The target is a bacterial NADPH-dependent oxidoreductase.

Target sequence: MTSSKLKIGVIYGSAREGRFGDVIGAWLLSRLEEHPDVTIEIIDPREMDTSVRHKSDTPSAIKLREVLGRSDGFIVLVPEYNRSYPAALKAALDLAYGEWQAKAVAFVSYGGVSGGLRAVEHLRQVFAELHTVSIRDGVSFPNAWQYREENGQFNPPAEAETALALMLDKLFWWTQALKAARAAQPYDKAA

Starting nanobody, numbered sequentially along the chain: EVQLVESGGGLVQPGGSLRLSCAASGFYIGRFEMSWVRQAPGKGLEWIGRIILGDDTNYNPSLKSLVTISRDNSKNTLYLQMNSLRAEDTATYYCARGLFTYAFAPPDNLGLLAYWGQGTTVTVSS

Folding the sequences together gives this model.
Amino acid sequence: MTSSKLKIGVIYGSAREGRFGDVIGAWLLSRLEEHPDVTIEIIDPREMDTSVRHKSDTPSAIKLREVLGRSDGFIVLVPEYNRSYPAALKAALDLAYGEWQAKAVAFVSYGGVSGGLRAVEHLRQVFAELHTVSIRDGVSFPNAWQYREENGQFNPPAEAETALALMLDKLFWWTQALKAARAAQPYDKAA
Amino acid sequence: EVQLVESGGGLVQPGGSLRLSCAASGFYIGRFEMSWVRQAPGKGLEWIGRIILGDDTNYNPSLKSLVTISRDNSKNTLYLQMNSLRAEDTATYYCARGLFTYAFAPPDNLGLLAYWGQGTTVTVSS
């Protein structure tokens, strides 16, 4: 009867002023509100200290590891920049290691014709190095501007709503399974 | 439907104390950032403080010694305790719900507050 609460970190990929990720993010967060068993923390690189000399002992880096550490799983909302993911996202990913391990990540991507899927495929390699399970199901938005209504709201097609519902179903399954596994046996090496 | 209803306003003498309540419906208060904001007559909005996950709080530095924000998740209710009230604390007091917690956003960003109550008026006068 009592459902297990999951903590999901929603990570924005772009730090650009006026990014389209704010439009898609509002839609994503509104759908996540419909899941009362899930608690969300938003990790936005636009609000972090993004100095070009990122060090692991800055206030932003310490807080990031704290937030990631308490997260049970992740959603990354990412545009495609130059056939890859934005530099700001990589900078954030590089500030933690153990906090990523044995957790699931799902992607909501956007871009031009590719819908951000090339950025997603590059990120799967990064998350594999971080011992993070990137799940199969995701949402991609080719030419996402076409779904912005005159009032500024994002109105995606029905298949995107279906894809999101499936992605969340699978993400919560993986997140719950890995949370239980970490509680039963810590993931650290047998050294 | 998201609703926020403030109560507990009224007349109070200088030096007095008052506790405001904000009854929330349509959502679980513990999932969201909750804030108190006030507006003195003829003035702009002034952020008072917020409460987030784990009952961590942040306060406007100019009000920090005078106010305490708390919540009772079993009653789905947010509270603002105010002490040592002064005439300049005369205002309409609003409770507001933010979005989910923005881990790195400034706590006083009123633009992130999506839902607002109707407000309750506090008048501090002898």

All structures here are generated by a model, and every effect on binding is predicted from them rather than measured.

## Trial 1: position 31

What is the expected effect of R31G, with the starting nanobody as the reference? Binding is likely to be severely impaired. In CDR1, R31 hydrogen-bonds to the backbone of target L32, E33, H35 and V38 and rests against target P36. Arginine suits the end of a helix, where backbone carbonyls are often exposed. Glycine has no side chain to reach them, and the variant cannot be placed reliably.

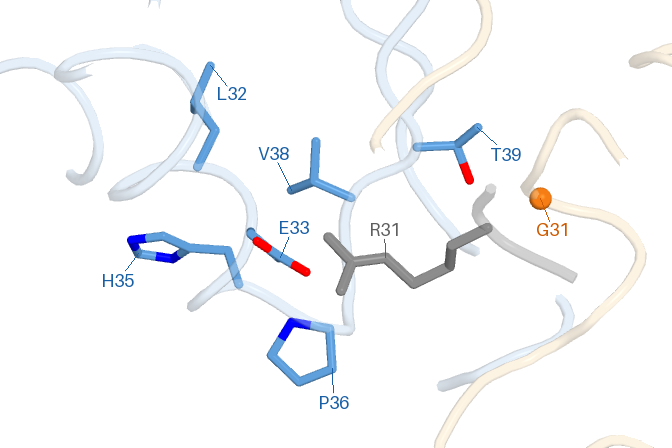
R31G is shown near target L32, E33, H35, P36 and V38, with the old side chain gray, the new one orange and target residues blue. Each close-up shows one of several predicted models, with close polar atoms joined by dashes; the text counts only contacts that most of the models share.

## Trial 2: position 105

Is the A105G variant likely to gain or lose affinity? It is predicted to lose affinity. A105, in CDR3, only grazes target E47, and the variant's position is uncertain, so the contacts explain little. Glycine may make the loop more flexible and harder to hold in shape.

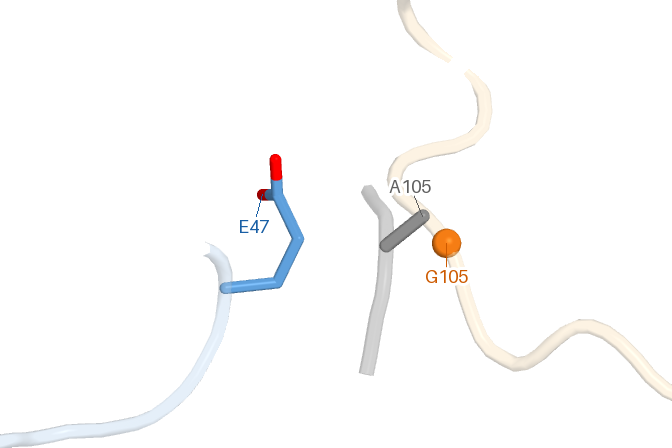
A105G is overlaid on the reference pose beside target E47.

## Trial 3: position 104

Would F104A make a stronger or a weaker candidate? A much weaker one, the prediction suggests. F104 in CDR3 nestles among target I43, E47, M48, S60, K63 and L64, whereas the alanine variant has no dependable placement. A methyl group probably leaves empty most of the space that the ring fills.

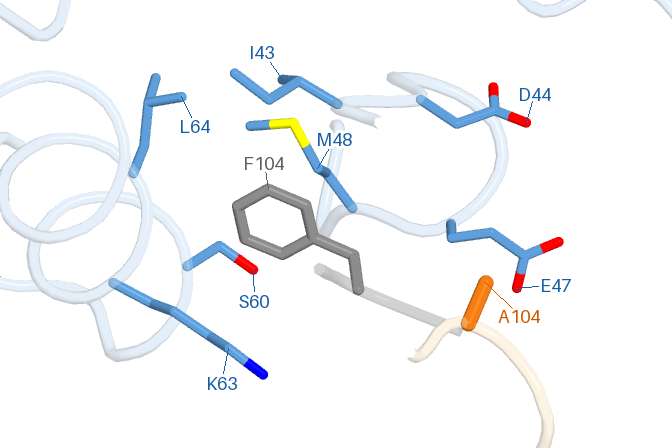
F104A is overlaid on the reference pose among target I43, E47, M48, S60, K63 and L64.

## Trial 4: position 104

Does F104K raise, lower or preserve binding? It lowers predicted binding sharply, and no clear bound arrangement emerges. Lysine is long, but it is also narrow, flexible and charged. It is probably a poor replacement for a flat ring against nonpolar target M48 and L64, and target K63 may repel it.

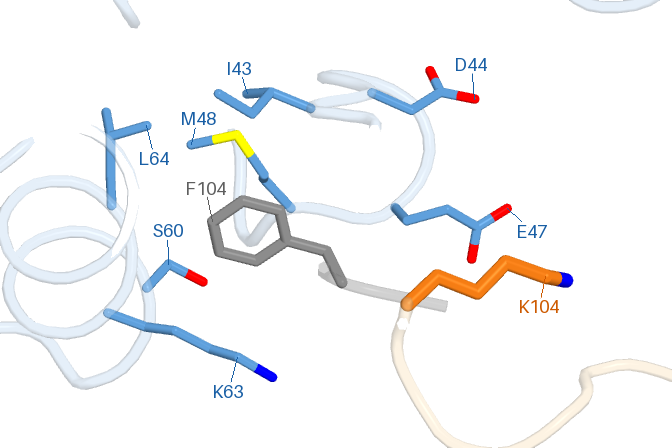
F104K is overlaid on the reference pose near target I43, M48, K63 and L64.

## Trial 5: position 97

Should we expect R97Y to boost binding? No, expect a decline. R97, at the base of CDR3, forms a salt bridge with E33 on a target helix. The variant's contacts are uncertain, but neutral tyrosine cannot supply that charge pairing, which plausibly accounts for the loss.

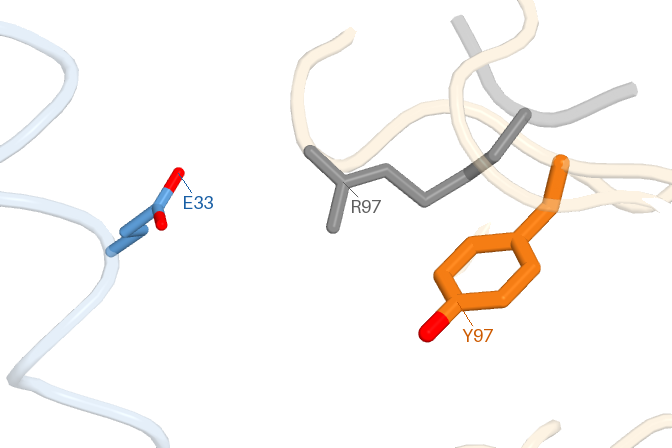
R97Y is shown with target E33.

## Trial 6: position 28

How is Y28S expected to compare with the reference? Binding is likely improved. Y28 in CDR1 just brushes target K5, and serine makes no lasting contact. Elsewhere, binder T101 gains contact with target E41, while binder F104 loses contact with target I43. These shifts do not clearly explain the gain, though shedding a bulky ring may let the loops settle. The Y28S variant becomes the reference.

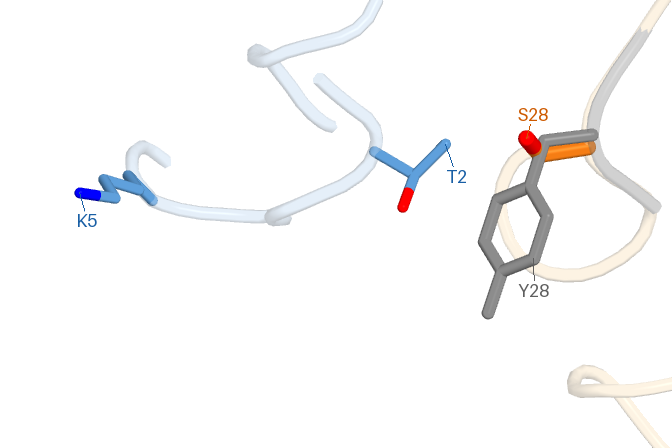
Y28S is shown near target T2 and K5.

## Trial 7: position 30

Is G30D likely to add affinity or cost it? It is predicted to add affinity. G30 in CDR1 has no stable partner, whereas aspartate forms a salt bridge with target K5. Binder R31 now leans on that lysine too. The new charge pair is the likely benefit, and G30D joins Y28S in the reference.

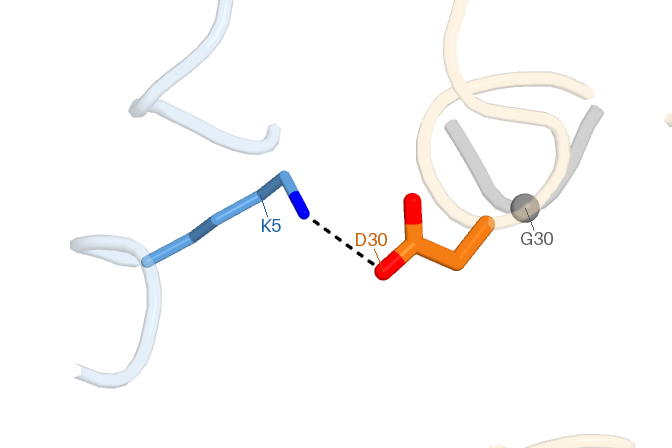
G30D is shown with target K5.

## Trial 8: positions 32 and 100

Would F32Y with F100L give a stronger or a weaker candidate? Far weaker, by prediction. In the reference, F32 of CDR1 lies against target E33, and F100 of CDR3 covers target L29, L32, E33 and I40. The variant cannot be positioned with confidence. Leucine may cover the patch poorly, or tyrosine's hydroxyl may fit badly, but this trial cannot separate the two.

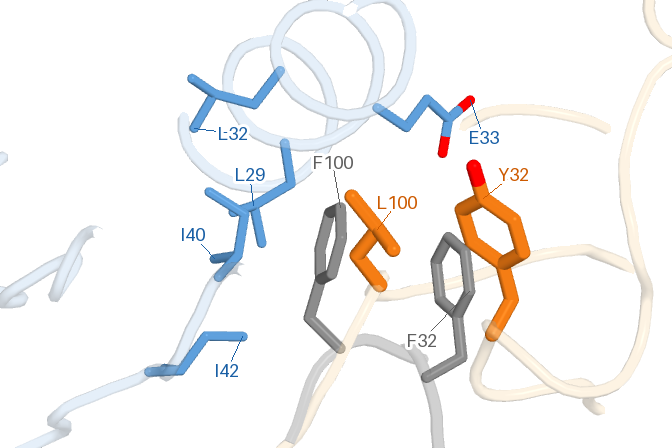
F32Y and F100L are shown with target L29, L32, E33, I40 and I42.

## Trial 9: positions 54 and 56

Consider G54D with D56E: does the pair raise, lower or preserve binding? It raises predicted binding. Neither CDR2 position holds a steady contact in the reference. Now D54 forms salt bridges with target K7 and R70, and E56 pairs with target K63, although the backbone of binder A103 loses its hydrogen bond to that lysine.

Acidic side chains appear to suit this basic patch, with glutamate perhaps reaching where the shorter aspartate does not. Neither substitution can be credited alone, and both enter the reference.

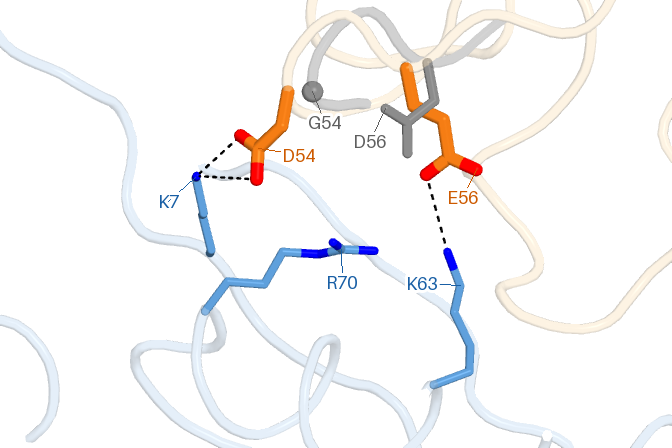
G54D and D56E are shown with target K7, K63 and R70.

## Trial 10: position 101

Should T101W be expected to strengthen binding? No, expect a steep decline. Like threonine, tryptophan at this CDR3 position touches target E41 and keeps the main-chain hydrogen bond with target I42. The differences lie in CDR2: binder L53 leaves target T39 and E41 for target R70, and binder D54 loses its salt bridge to that arginine. The large ring may be crowding the neighbouring loop.

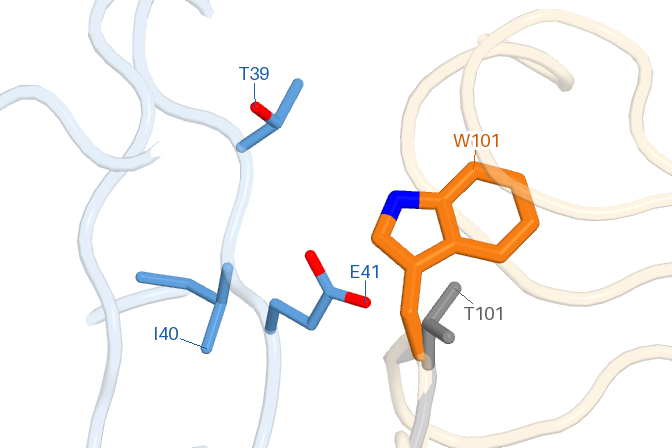
T101W is shown beside target T39, I40 and E41.

## Trial 11: position 104

What outcome is expected for F104S? Binding is likely far poorer than in the reference. The phenylalanine sits against target E47, M48, S60, K63 and L64, while the serine variant has no trustworthy placement. With alanine, lysine and serine all faring badly, this site seems to need both bulk and nonpolar character.

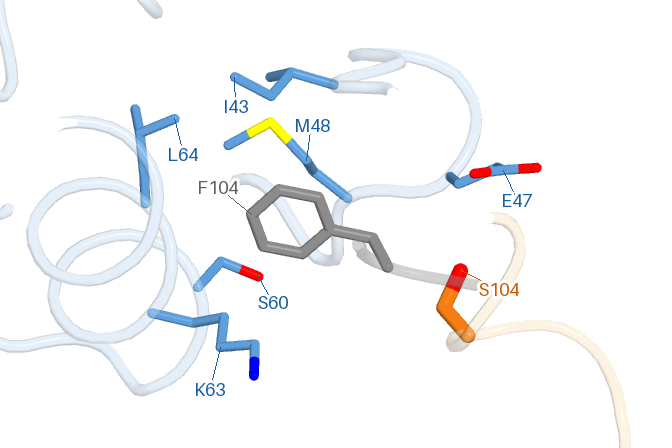
F104S is overlaid on the reference pose among target E47, M48, S60, K63 and L64.

## Trial 12: positions 101 and 103

Is a variant with T101V and A103K likely to gain or lose affinity? A large loss is predicted. In the reference, both CDR3 residues touch target E41 and pair their backbones with target I42, and A103 also meets target V67. How the variant sits is unclear. Lysine may be too large for alanine's place, and valine removes a hydroxyl, so either could contribute.

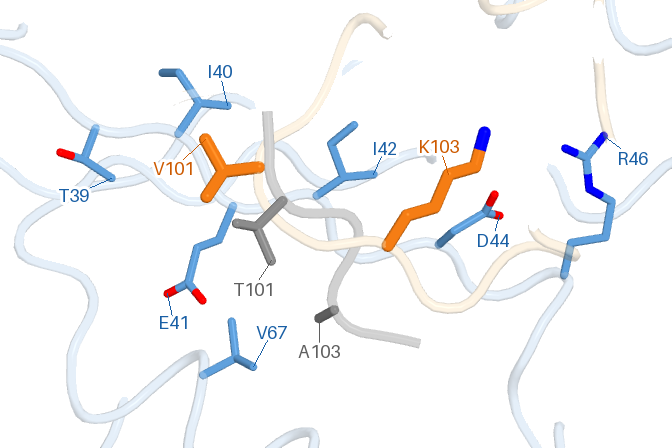
T101V and A103K are shown near target T39, E41, I42 and V67.

## Trial 13: positions 31 and 102

Would R31G with Y102R be a stronger or a weaker candidate? Much weaker, as modelled. R102 in CDR3 keeps tyrosine's contact with target I42 and adds salt bridges to target D44 and E47, but approaches the like charges of target R19 and R46. G31 loses the arginine's hydrogen bonds and packing, and merely skims target T39.

New contacts elsewhere, including binder S28 with target K5 and binder E56 with target R70, evidently do not compensate. Trial 1 makes R31G the likelier cause.

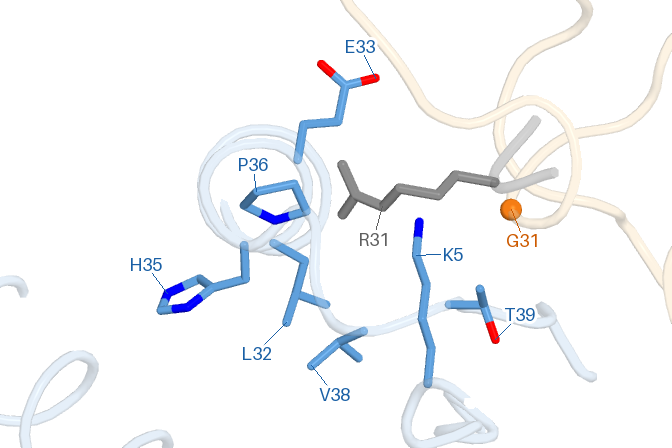
R31G is shown with target K5, L32, E33, H35, P36, V38 and T39.

## Trial 14: position 100

Does F100N raise, lower or preserve binding? It greatly lowers computed binding. The F100 ring spans L29, L32 and E33 on a target helix and I40 on a target strand. Smaller, polar asparagine is probably ill suited to this mostly nonpolar surface, and the variant's placement is unresolved.

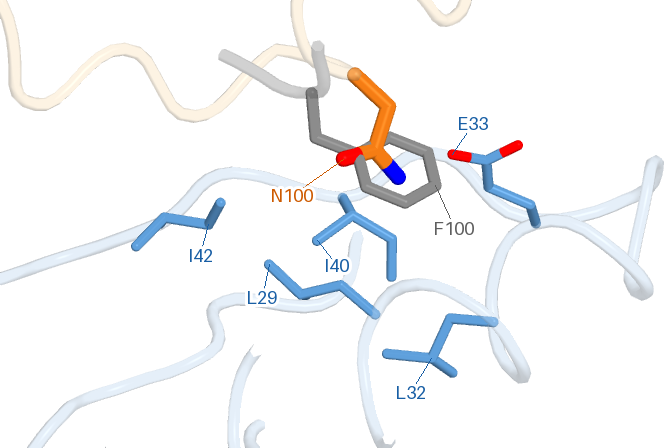
F100N is overlaid on the reference pose near target L29, L32, E33, I40 and I42.

## Trial 15: position 102

Should we expect a boost from Y102R alone? No, expect little change. Arginine retains the contact with target I42 and pairs with target D44 and E47, but repulsion from target R19 and R46 may cancel the benefit. Meanwhile, target R70 switches partners from binder D54 to E56. The reference keeps Y102, and the result points again to R31G as the liability in trial 13.

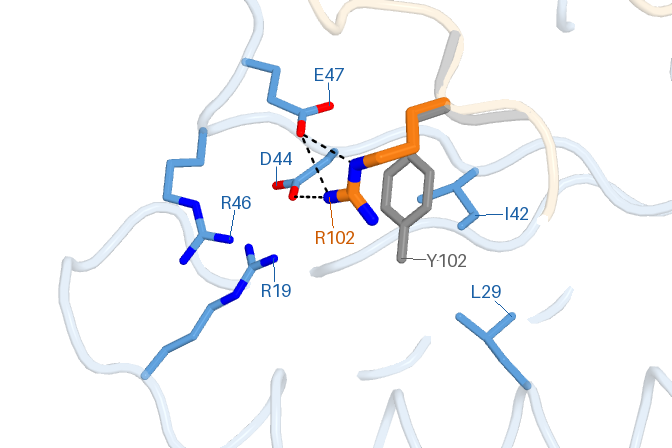
Y102R is shown among target R19, I42, D44, R46 and E47.

## Trial 16: positions 102 and 105

What is the expected result of Y102I with A105R? Binding is likely impaired relative to the reference. Isoleucine, like tyrosine, rests on target I42. R105 turns alanine's faint contact with target E47 into a salt bridge but sits near target R46, and binder D54 loses its pairing with target R70. Repulsion, that lost pairing or the missing ring could each matter, so neither substitution can be singled out.

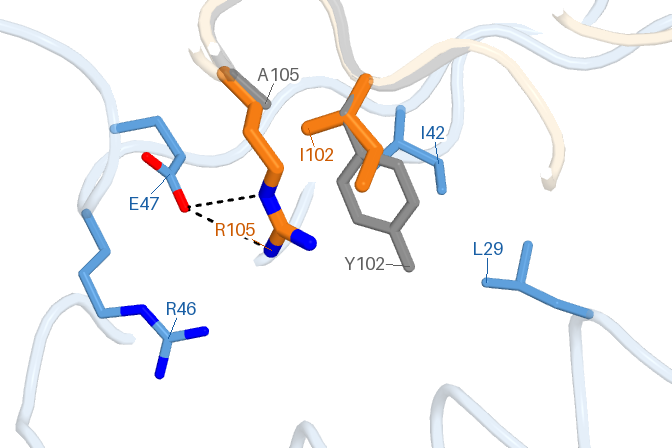
Y102I and A105R are shown with target L29, I42, R46 and E47.

## Trial 17: position 100

Would F100M make a stronger or a weaker candidate? Far weaker, the model suggests. The phenylalanine's fit against target L29, L32, E33 and I40 gives way to an uncertain arrangement. Methionine is nonpolar, so hydrophobicity alone seems insufficient. A need for a broad, rigid ring would also fit the results for asparagine and for the variant containing leucine.

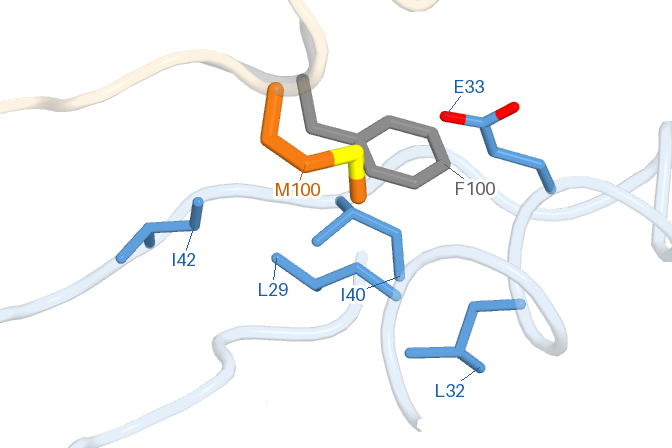
F100M is shown with target L29, L32, E33, I40 and I42.

## What the predictions favor

The best design carries Y28S, G30D, G54D and D56E. It is predicted to bind far better than the starting nanobody, with moderate confidence in its modelled interface.

Final sequence: EVQLVESGGGLVQPGGSLRLSCAASGFSIDRFEMSWVRQAPGKGLEWIGRIILDDETNYNPSLKSLVTISRDNSKNTLYLQMNSLRAEDTATYYCARGLFTYAFAPPDNLGLLAYWGQGTTVTVSS

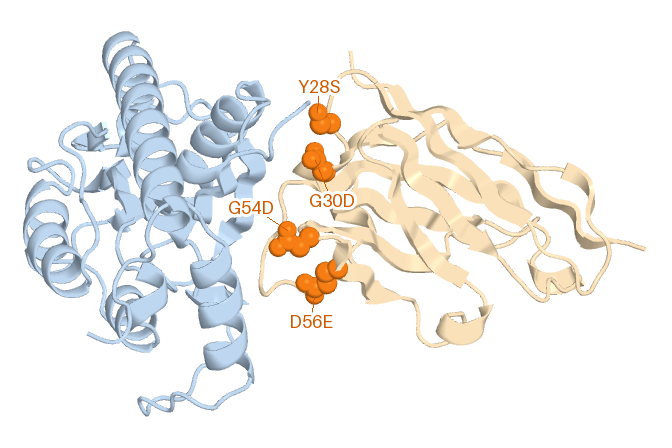
The whole final complex is shown with the target pale blue, the binder pale orange and side chains that differ from the start as orange spheres.

The predictions favor a CDR3 that lays its backbone along the target strand at I42, through binder T101 and A103, with a phenylalanine on either side. Binder F100 covers the patch around target L29, L32 and I40, and binder F104 fills the site by target M48 and L64. Arginine is favored at binder position 31, for hydrogen bonds to the target backbone, and at 97, to pair with target E33.

Around this core, the predictions favor a small serine at binder position 28 and acids facing the target's basic residues: binder D30 toward K5, and binder D54 and E56, tested only together, toward K7, R70 and K63.

They argue against giving up either core phenylalanine or either arginine, placing glycine at binder position 105, or adding bulk at 101 and possibly 103. Arginine at 102 or 105 brings no predicted gain in the variants tried, which suggests checking for like charges nearby before counting on a new salt bridge.